Designing a minibinder for a Penicillium cupin domain

The target is an RmlC-like cupin domain-containing protein from Penicillium, possibly just one domain of it. The site is a largely hydrophobic stretch of strands and the loops around them.

Target sequence: MYSQTHFHSTTHEVLAVVAGRAKLCFGGEGNPGRFEPTVKRGDLIIVPAGVGHRLLRDEGDEAFQMVGSYPHNKEWDMCYGRPGEEEKVQQISQLPWFDQDPLYGENGPALRVH

Starting 65-residue binder: QPRVIIFRSEESESDEPETTKSPREILLRLLSNPGFKLYGVISADKEPSKKPTKNVEDLKLNENF

Backbone model:
């Protein structure tokens, strides 16, 4: 994961942890409601559009590796919570949730959460 | 606020039905799912590539994958 806190305004994101273990930050480091989970090899992470995220530290014996994915009909962007991004942020509420589970297609757990 | 959702590996006590897979199987399912585009390994040092990945070998993962 990129080490600078960022979010996407255009799409939700699905991250697959393929190696190692690391602590991540969701919701921005200055946010009292932030979530700082440790994730590891085999975890699948859904990051909704608008959720700030970054790598805090690699904590494993092997290098931490993730692969990112997005709905095929979306293009990801990079937002940093800077002035001038307000219009992009306003559009997040209009994004539809997944119509396909990343792993299972028509019927899977990602379609039941939101 | 929107919530991050984590589906944990087999070591998780999660109630997830058969969603915990090996990393290789997860990637193969994502690659074969026409509803999603898979991108390269995410770097801490630079923004991700805009070029989708078409096969597992192109990801250059470590040998324990």

The binder pairs one strand with the target's Leu44 and Ile46, runs another segment along its Met66, Gly68 and Tyr70, and rests a helix against its Val18, Val67 and Leu103. The structures, and every verdict on whether binding rises or falls, come from computation rather than measurement. Each round mutates the incumbent, the best binder so far.

In round one, adding I6W/P23K/F36L/K50L is predicted to weaken binding. The binder's Trp6 and Lys23 gain hydrogen bonds, but Leu36 keeps only the target's Tyr70, where Phe36 also reached Pro71, Phe98, Gln100 and Pro102. The binder's Leu50 also gives up a hydrogen bond to the target's Trp76. These losses may outweigh the gains.

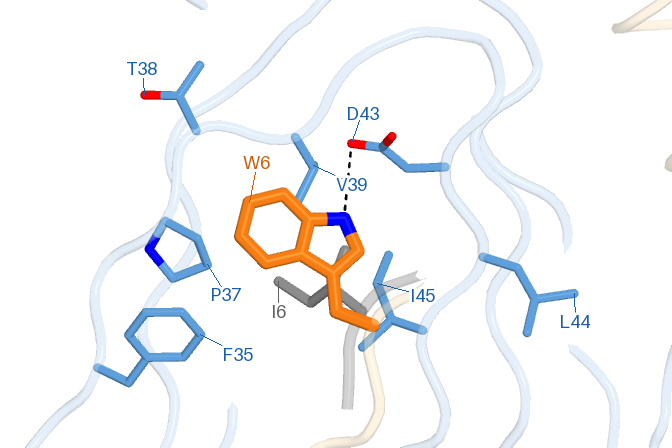
I6W beside the target's Phe35, Pro37 and Asp43, with the old side chain gray, the new one orange and target residues blue. These views use one predicted model apiece and draw its polar contacts as dashes; the text follows the consensus of the predictions, so the two can differ.

Next, the sequence containing V4E/A44I/K46V/E47D is predicted to bind far more loosely, with no reliable pose. Possible causes include putting a charge where the binder's Val4 touched the target's Phe26, and shortening the binder's Glu47, which hydrogen-bonded to the target's Tyr80.

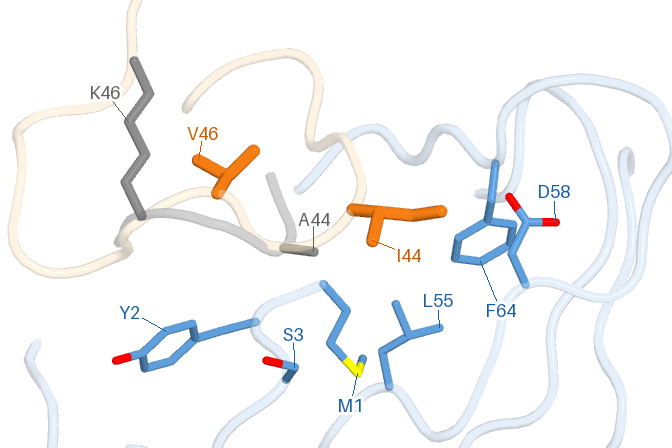
A44I and K46V near the target's Met1, Tyr2 and Ser3.

The I5M/I6E/Y39E/L61V variant probably binds much less strongly, and the model cannot place it with confidence. The binder's Ile6 lay against the target's Phe35 and Ile45, and its Tyr39 against the target's Tyr70 and Trp76. Glutamate is costly to bury in such oily surroundings, though neither substitution is tested alone.

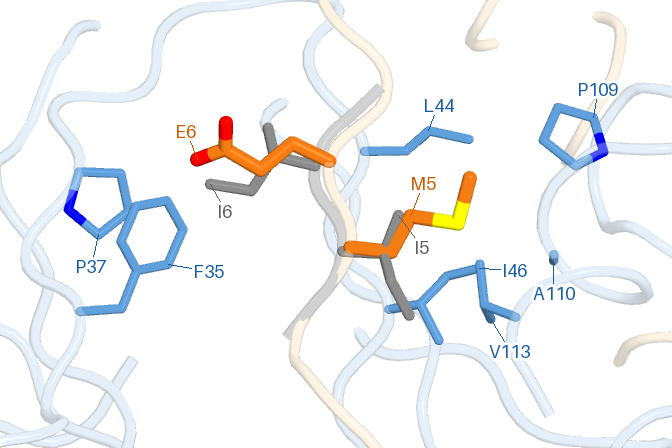
I5M and I6E with the target's Phe35, Pro37 and Ile46.

From what the model says, F36K/E47D likely diminishes binding sharply, again leaving the pose uncertain. Lysine seems a poor substitute for a ring nestled among the target's aromatics and prolines, but the shorter acid at binder position 47 could contribute too.

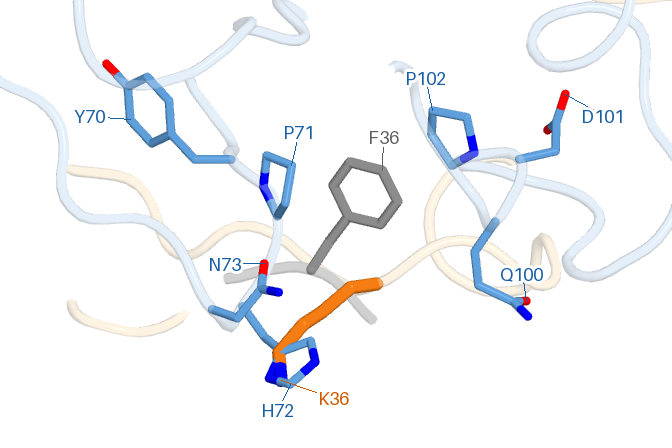
F36K laid onto the earlier design's pose, near the target's Tyr70, Pro71 and Pro102.

Following R8F/E11I/L27F/K37R, the target is expected to be bound far worse than by the incumbent, and no convincing complex emerges. The mutations remove the charges that paired the binder's Arg8 and Glu11 with the target's Asp43 and Lys40. They also enlarge the helix's Leu27 and alter the binder's partner for the target's Glu75, so the blame cannot be assigned.

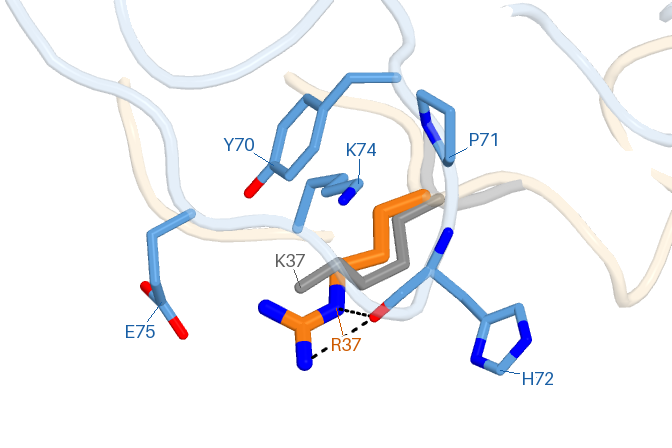
K37R near the target's Tyr70, His72 and Glu75.

Adding T20P should make binding tighter in the model, and this becomes the incumbent. In the loop before the binder's helix, Thr20 only grazed the target's Tyr104, whereas Pro20 settles against its Leu103. Proline offers a nonpolar ring and may steady the loop. The binder's Glu16 also picks up a salt bridge to the target's Arg112.

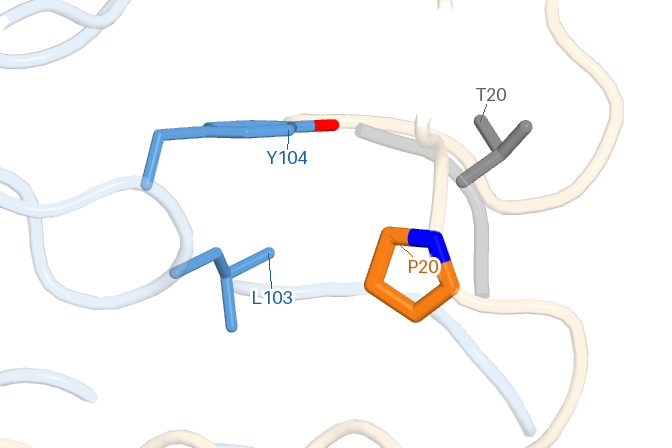
T20P beside the target's Leu103 and Tyr104, with the old binder laid onto the new pose.

The sequence containing V4I/L27D/L30Y/L61F is computed to bind far more loosely. The binder's Ile4 and Tyr30 both reach more of the target, and its Asp27 forms a salt bridge with the target's Arg41. However, the binder's Leu27 no longer covers the target's Val18 and Val67, and Phe61 loses Leu61's contact with that same Val18. Uncovering this hydrophobic patch may cost more than the new contacts return.

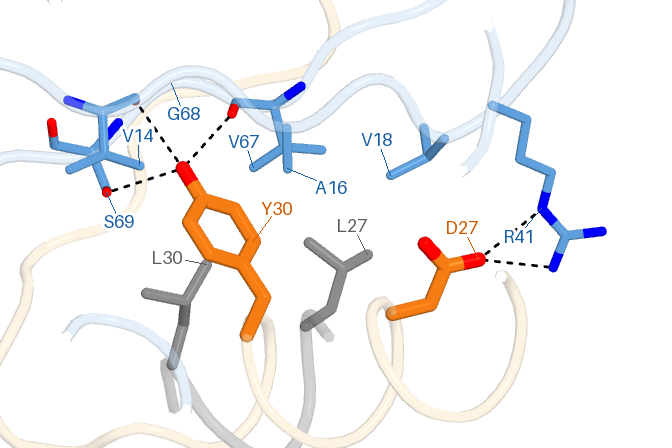
L30Y and L27D among the target's Val18, Arg41, Val67 and Ser69.

The L27M variant probably binds less strongly, according to the model. Methionine touches the target's Val18 and Val67 just as leucine did, although the binder's Pro23 slips off Val18. The branched, less flexible leucine may simply fit better.

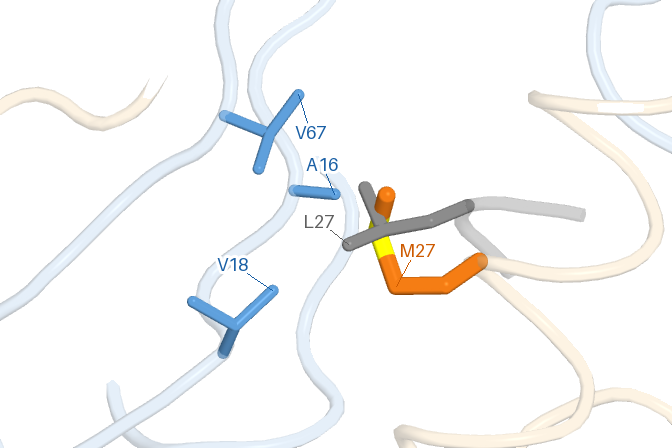
L27M against the target's Ala16, Val18 and Val67.

The model suggests that V41W diminishes binding. In this binder loop, tryptophan keeps valine's contact with the target's Gln65 and adds one with its Val18, so the contacts do not explain the decline.

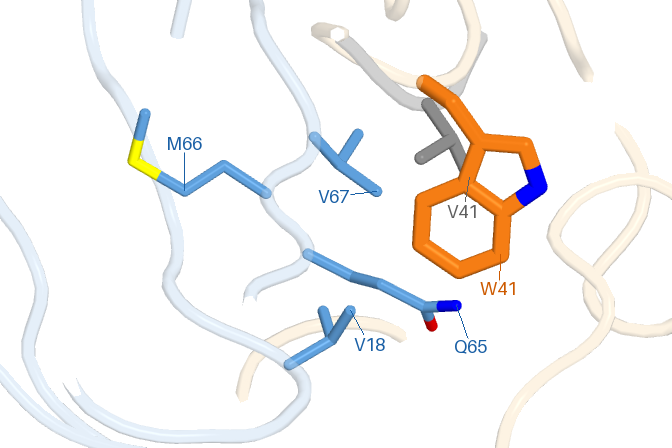
V41W with the target's Val18, Gln65 and Val67.

Following P34K, predicted binding is far worse than the incumbent's. The binder's Pro34 hardly met the target's His72, while Lys34 reaches its Pro102, and contacts shift along the binder's first strand. Proline may matter here for shaping the turn between the helix and the second strand.

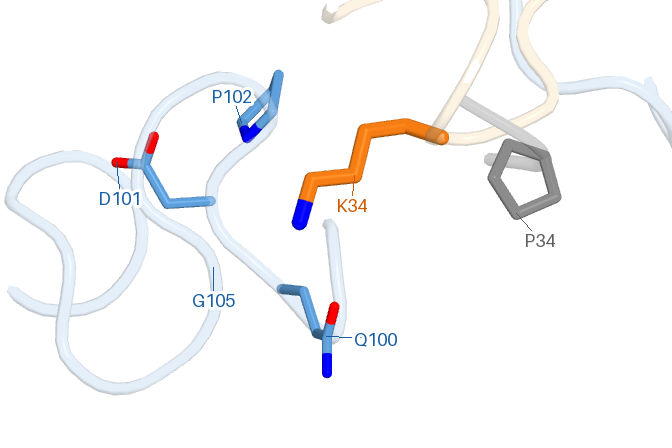
P34K near the target's Gln100, Asp101 and Pro102, with the old binder laid onto the new pose.

Adding I42F/K46L is expected to make binding weaker. The binder's Phe42 keeps the backbone pairing with the target's Met66 but trades contact with Met1 for Gly68, and its Leu46 finds no lasting partner. The binder's Ala44 also loses its backbone pairing with the target's Ser3, suggesting a displaced loop.

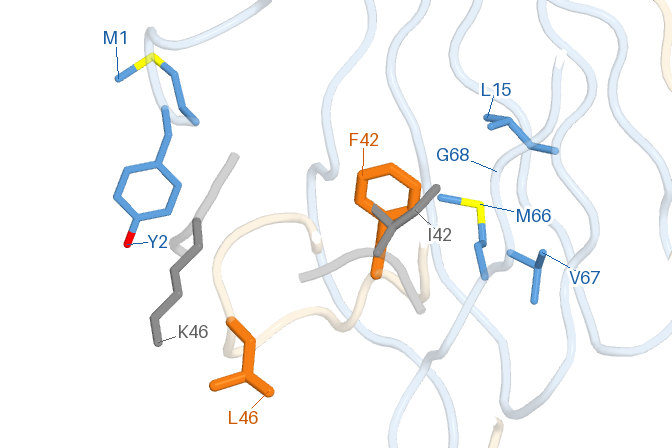
I42F and K46L near the target's Met1, Tyr2, Met66 and Gly68.

The sequence containing K50L/N64Q binds more loosely in the prediction. The binder's Lys50 lay against the target's Trp76 and hydrogen-bonded to its backbone, a bond leucine's side chain cannot make. The binder's Gln64 also drops Asn64's bond to the target's Arg41, so either mutation could be responsible.

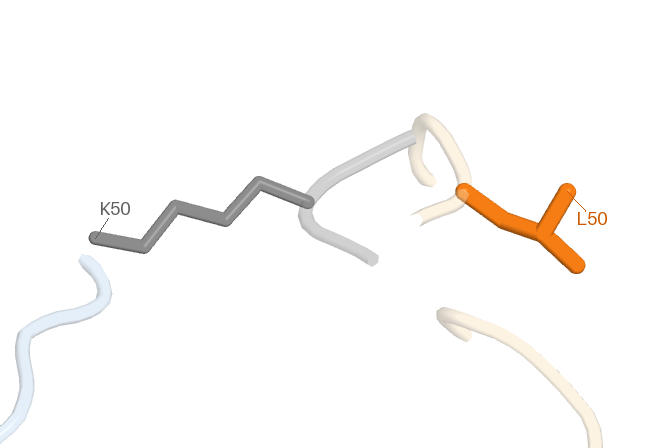
K50L with the old binder laid onto the new pose and no target residue close enough to draw.

The L30D/E47P variant is predicted to bind much less strongly and has no dependable pose. Aspartate brings a charge to the helix face where the binder's Leu30 met the target's Pro102. Proline removes the binder side chain that reached the target's Tyr2 and Tyr80. Both are plausible costs.

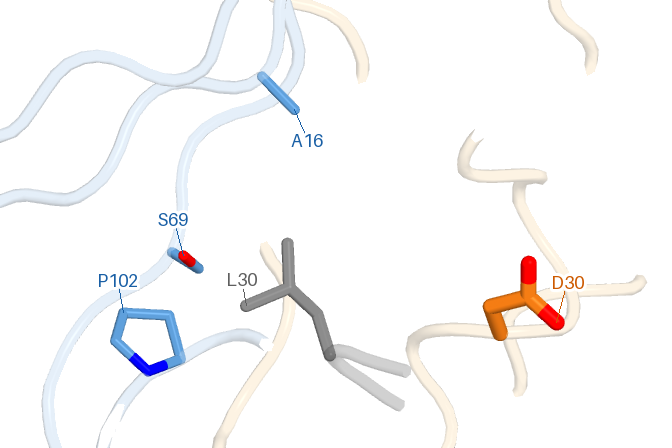
L30D laid onto the earlier design's pose, near the target's Ala16, Ser69 and Pro102.

From what the model says, G35T/V56I likely enhances binding, and the pair joins T20P in the incumbent. The binder's Thr35 preserves glycine's backbone bond to the target's His72 and adds a side chain against its Gln100. Binder position 56 makes no stable contact before or after, which points toward threonine without isolating it.

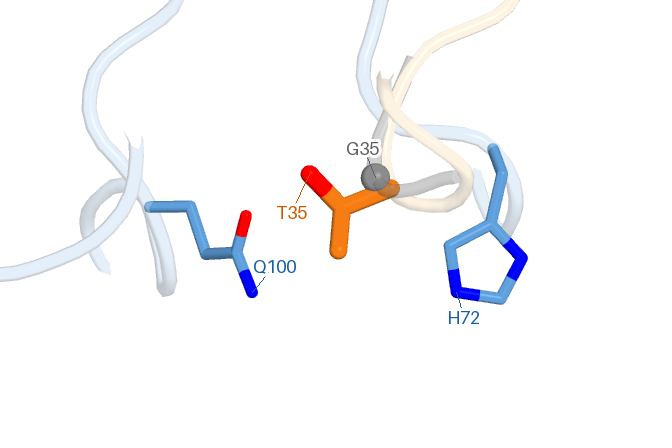
G35T beside the target's His72 and Gln100.

Following K46E, the target is expected to be bound worse than by the incumbent. The binder's Lys46 only brushed the target's Tyr2, and glutamate has no steady partner. The contacts say little, though a further acid between the binder's Asp45 and Glu47 might unsettle the loop.

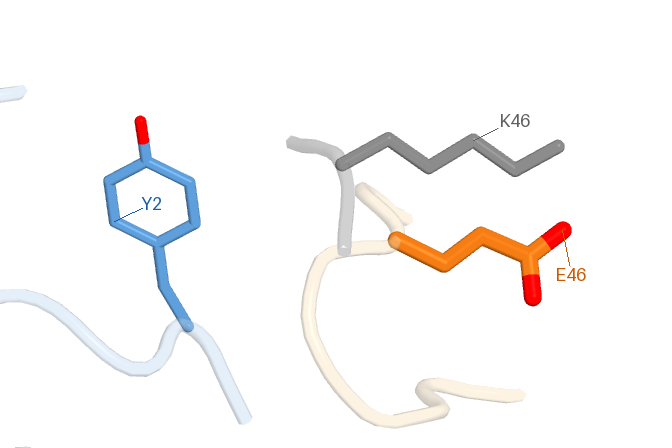
K46E near the target's Tyr2.

Adding P2S/E16N/D45G/K60G should tighten predicted binding, and all four are kept. The binder's Gly45 gains a backbone hydrogen bond to the target's Met1, and its Ala44 now pairs with the target's Phe64, perhaps thanks to glycine's flexibility. Meanwhile the binder's Ser2 makes less contact than proline did, Asn16 gives up the salt bridge to the target's Arg112, and position 60 stays unengaged. No single mutation can be credited.

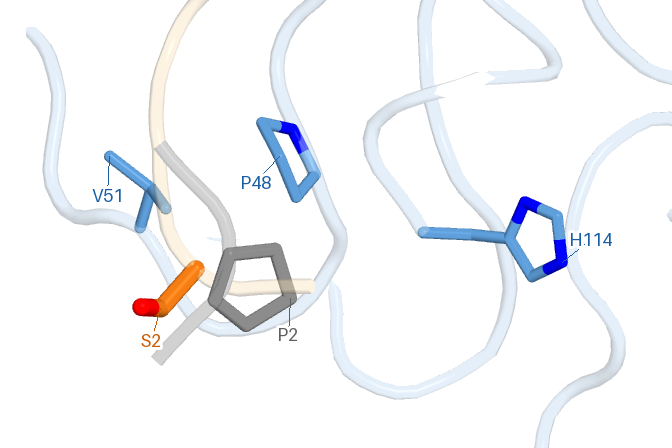
P2S near the target's Pro48, Val51 and His114.

The best design overall carries P2S/E16N/T20P/G35T/D45G/V56I/K60G. It is predicted to bind far better than the start, with a confidently modelled interface.

Final binder: QSRVIIFRSEESESDNPETPKSPREILLRLLSNPTFKLYGVISAGKEPSKKPTKNIEDLGLNENF

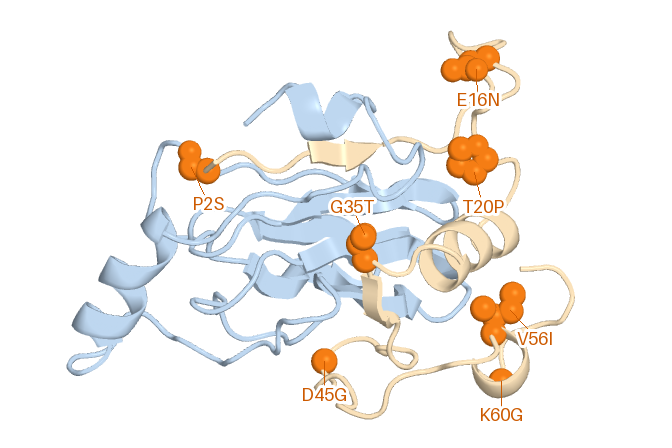
The whole final complex, with the target pale blue, the binder pale orange and side chains that differ from the start as orange spheres.

For this target, the predictions favor backbone pairing on both sides of a hydrophobic helix face. Binder positions 5 and 7 pair with the target's Ile46 and Leu44, and positions 35, 37, 39 and 42 with its His72, Tyr70, Gly68 and Met66. The favored binder keeps nonpolar side chains at 5 to 7, 30, 42 and 61, aromatics at 36 and 39, and leucine at 27 over the target's Val18 and Val67. Its Arg8 pairs with the target's Asp43, and its Lys50 bonds to the backbone of the target's Trp76.

In the binder's loops, the predictions favor proline at 20 and 34, valine over tryptophan at 41, and lysine over glutamate at 46. Threonine at 35 and glycine at 45 are supported only in combination with other mutations. The things to avoid appear to be charges on the hydrophobic patches, stripping away polar anchors, and bulk added merely to touch more of the target.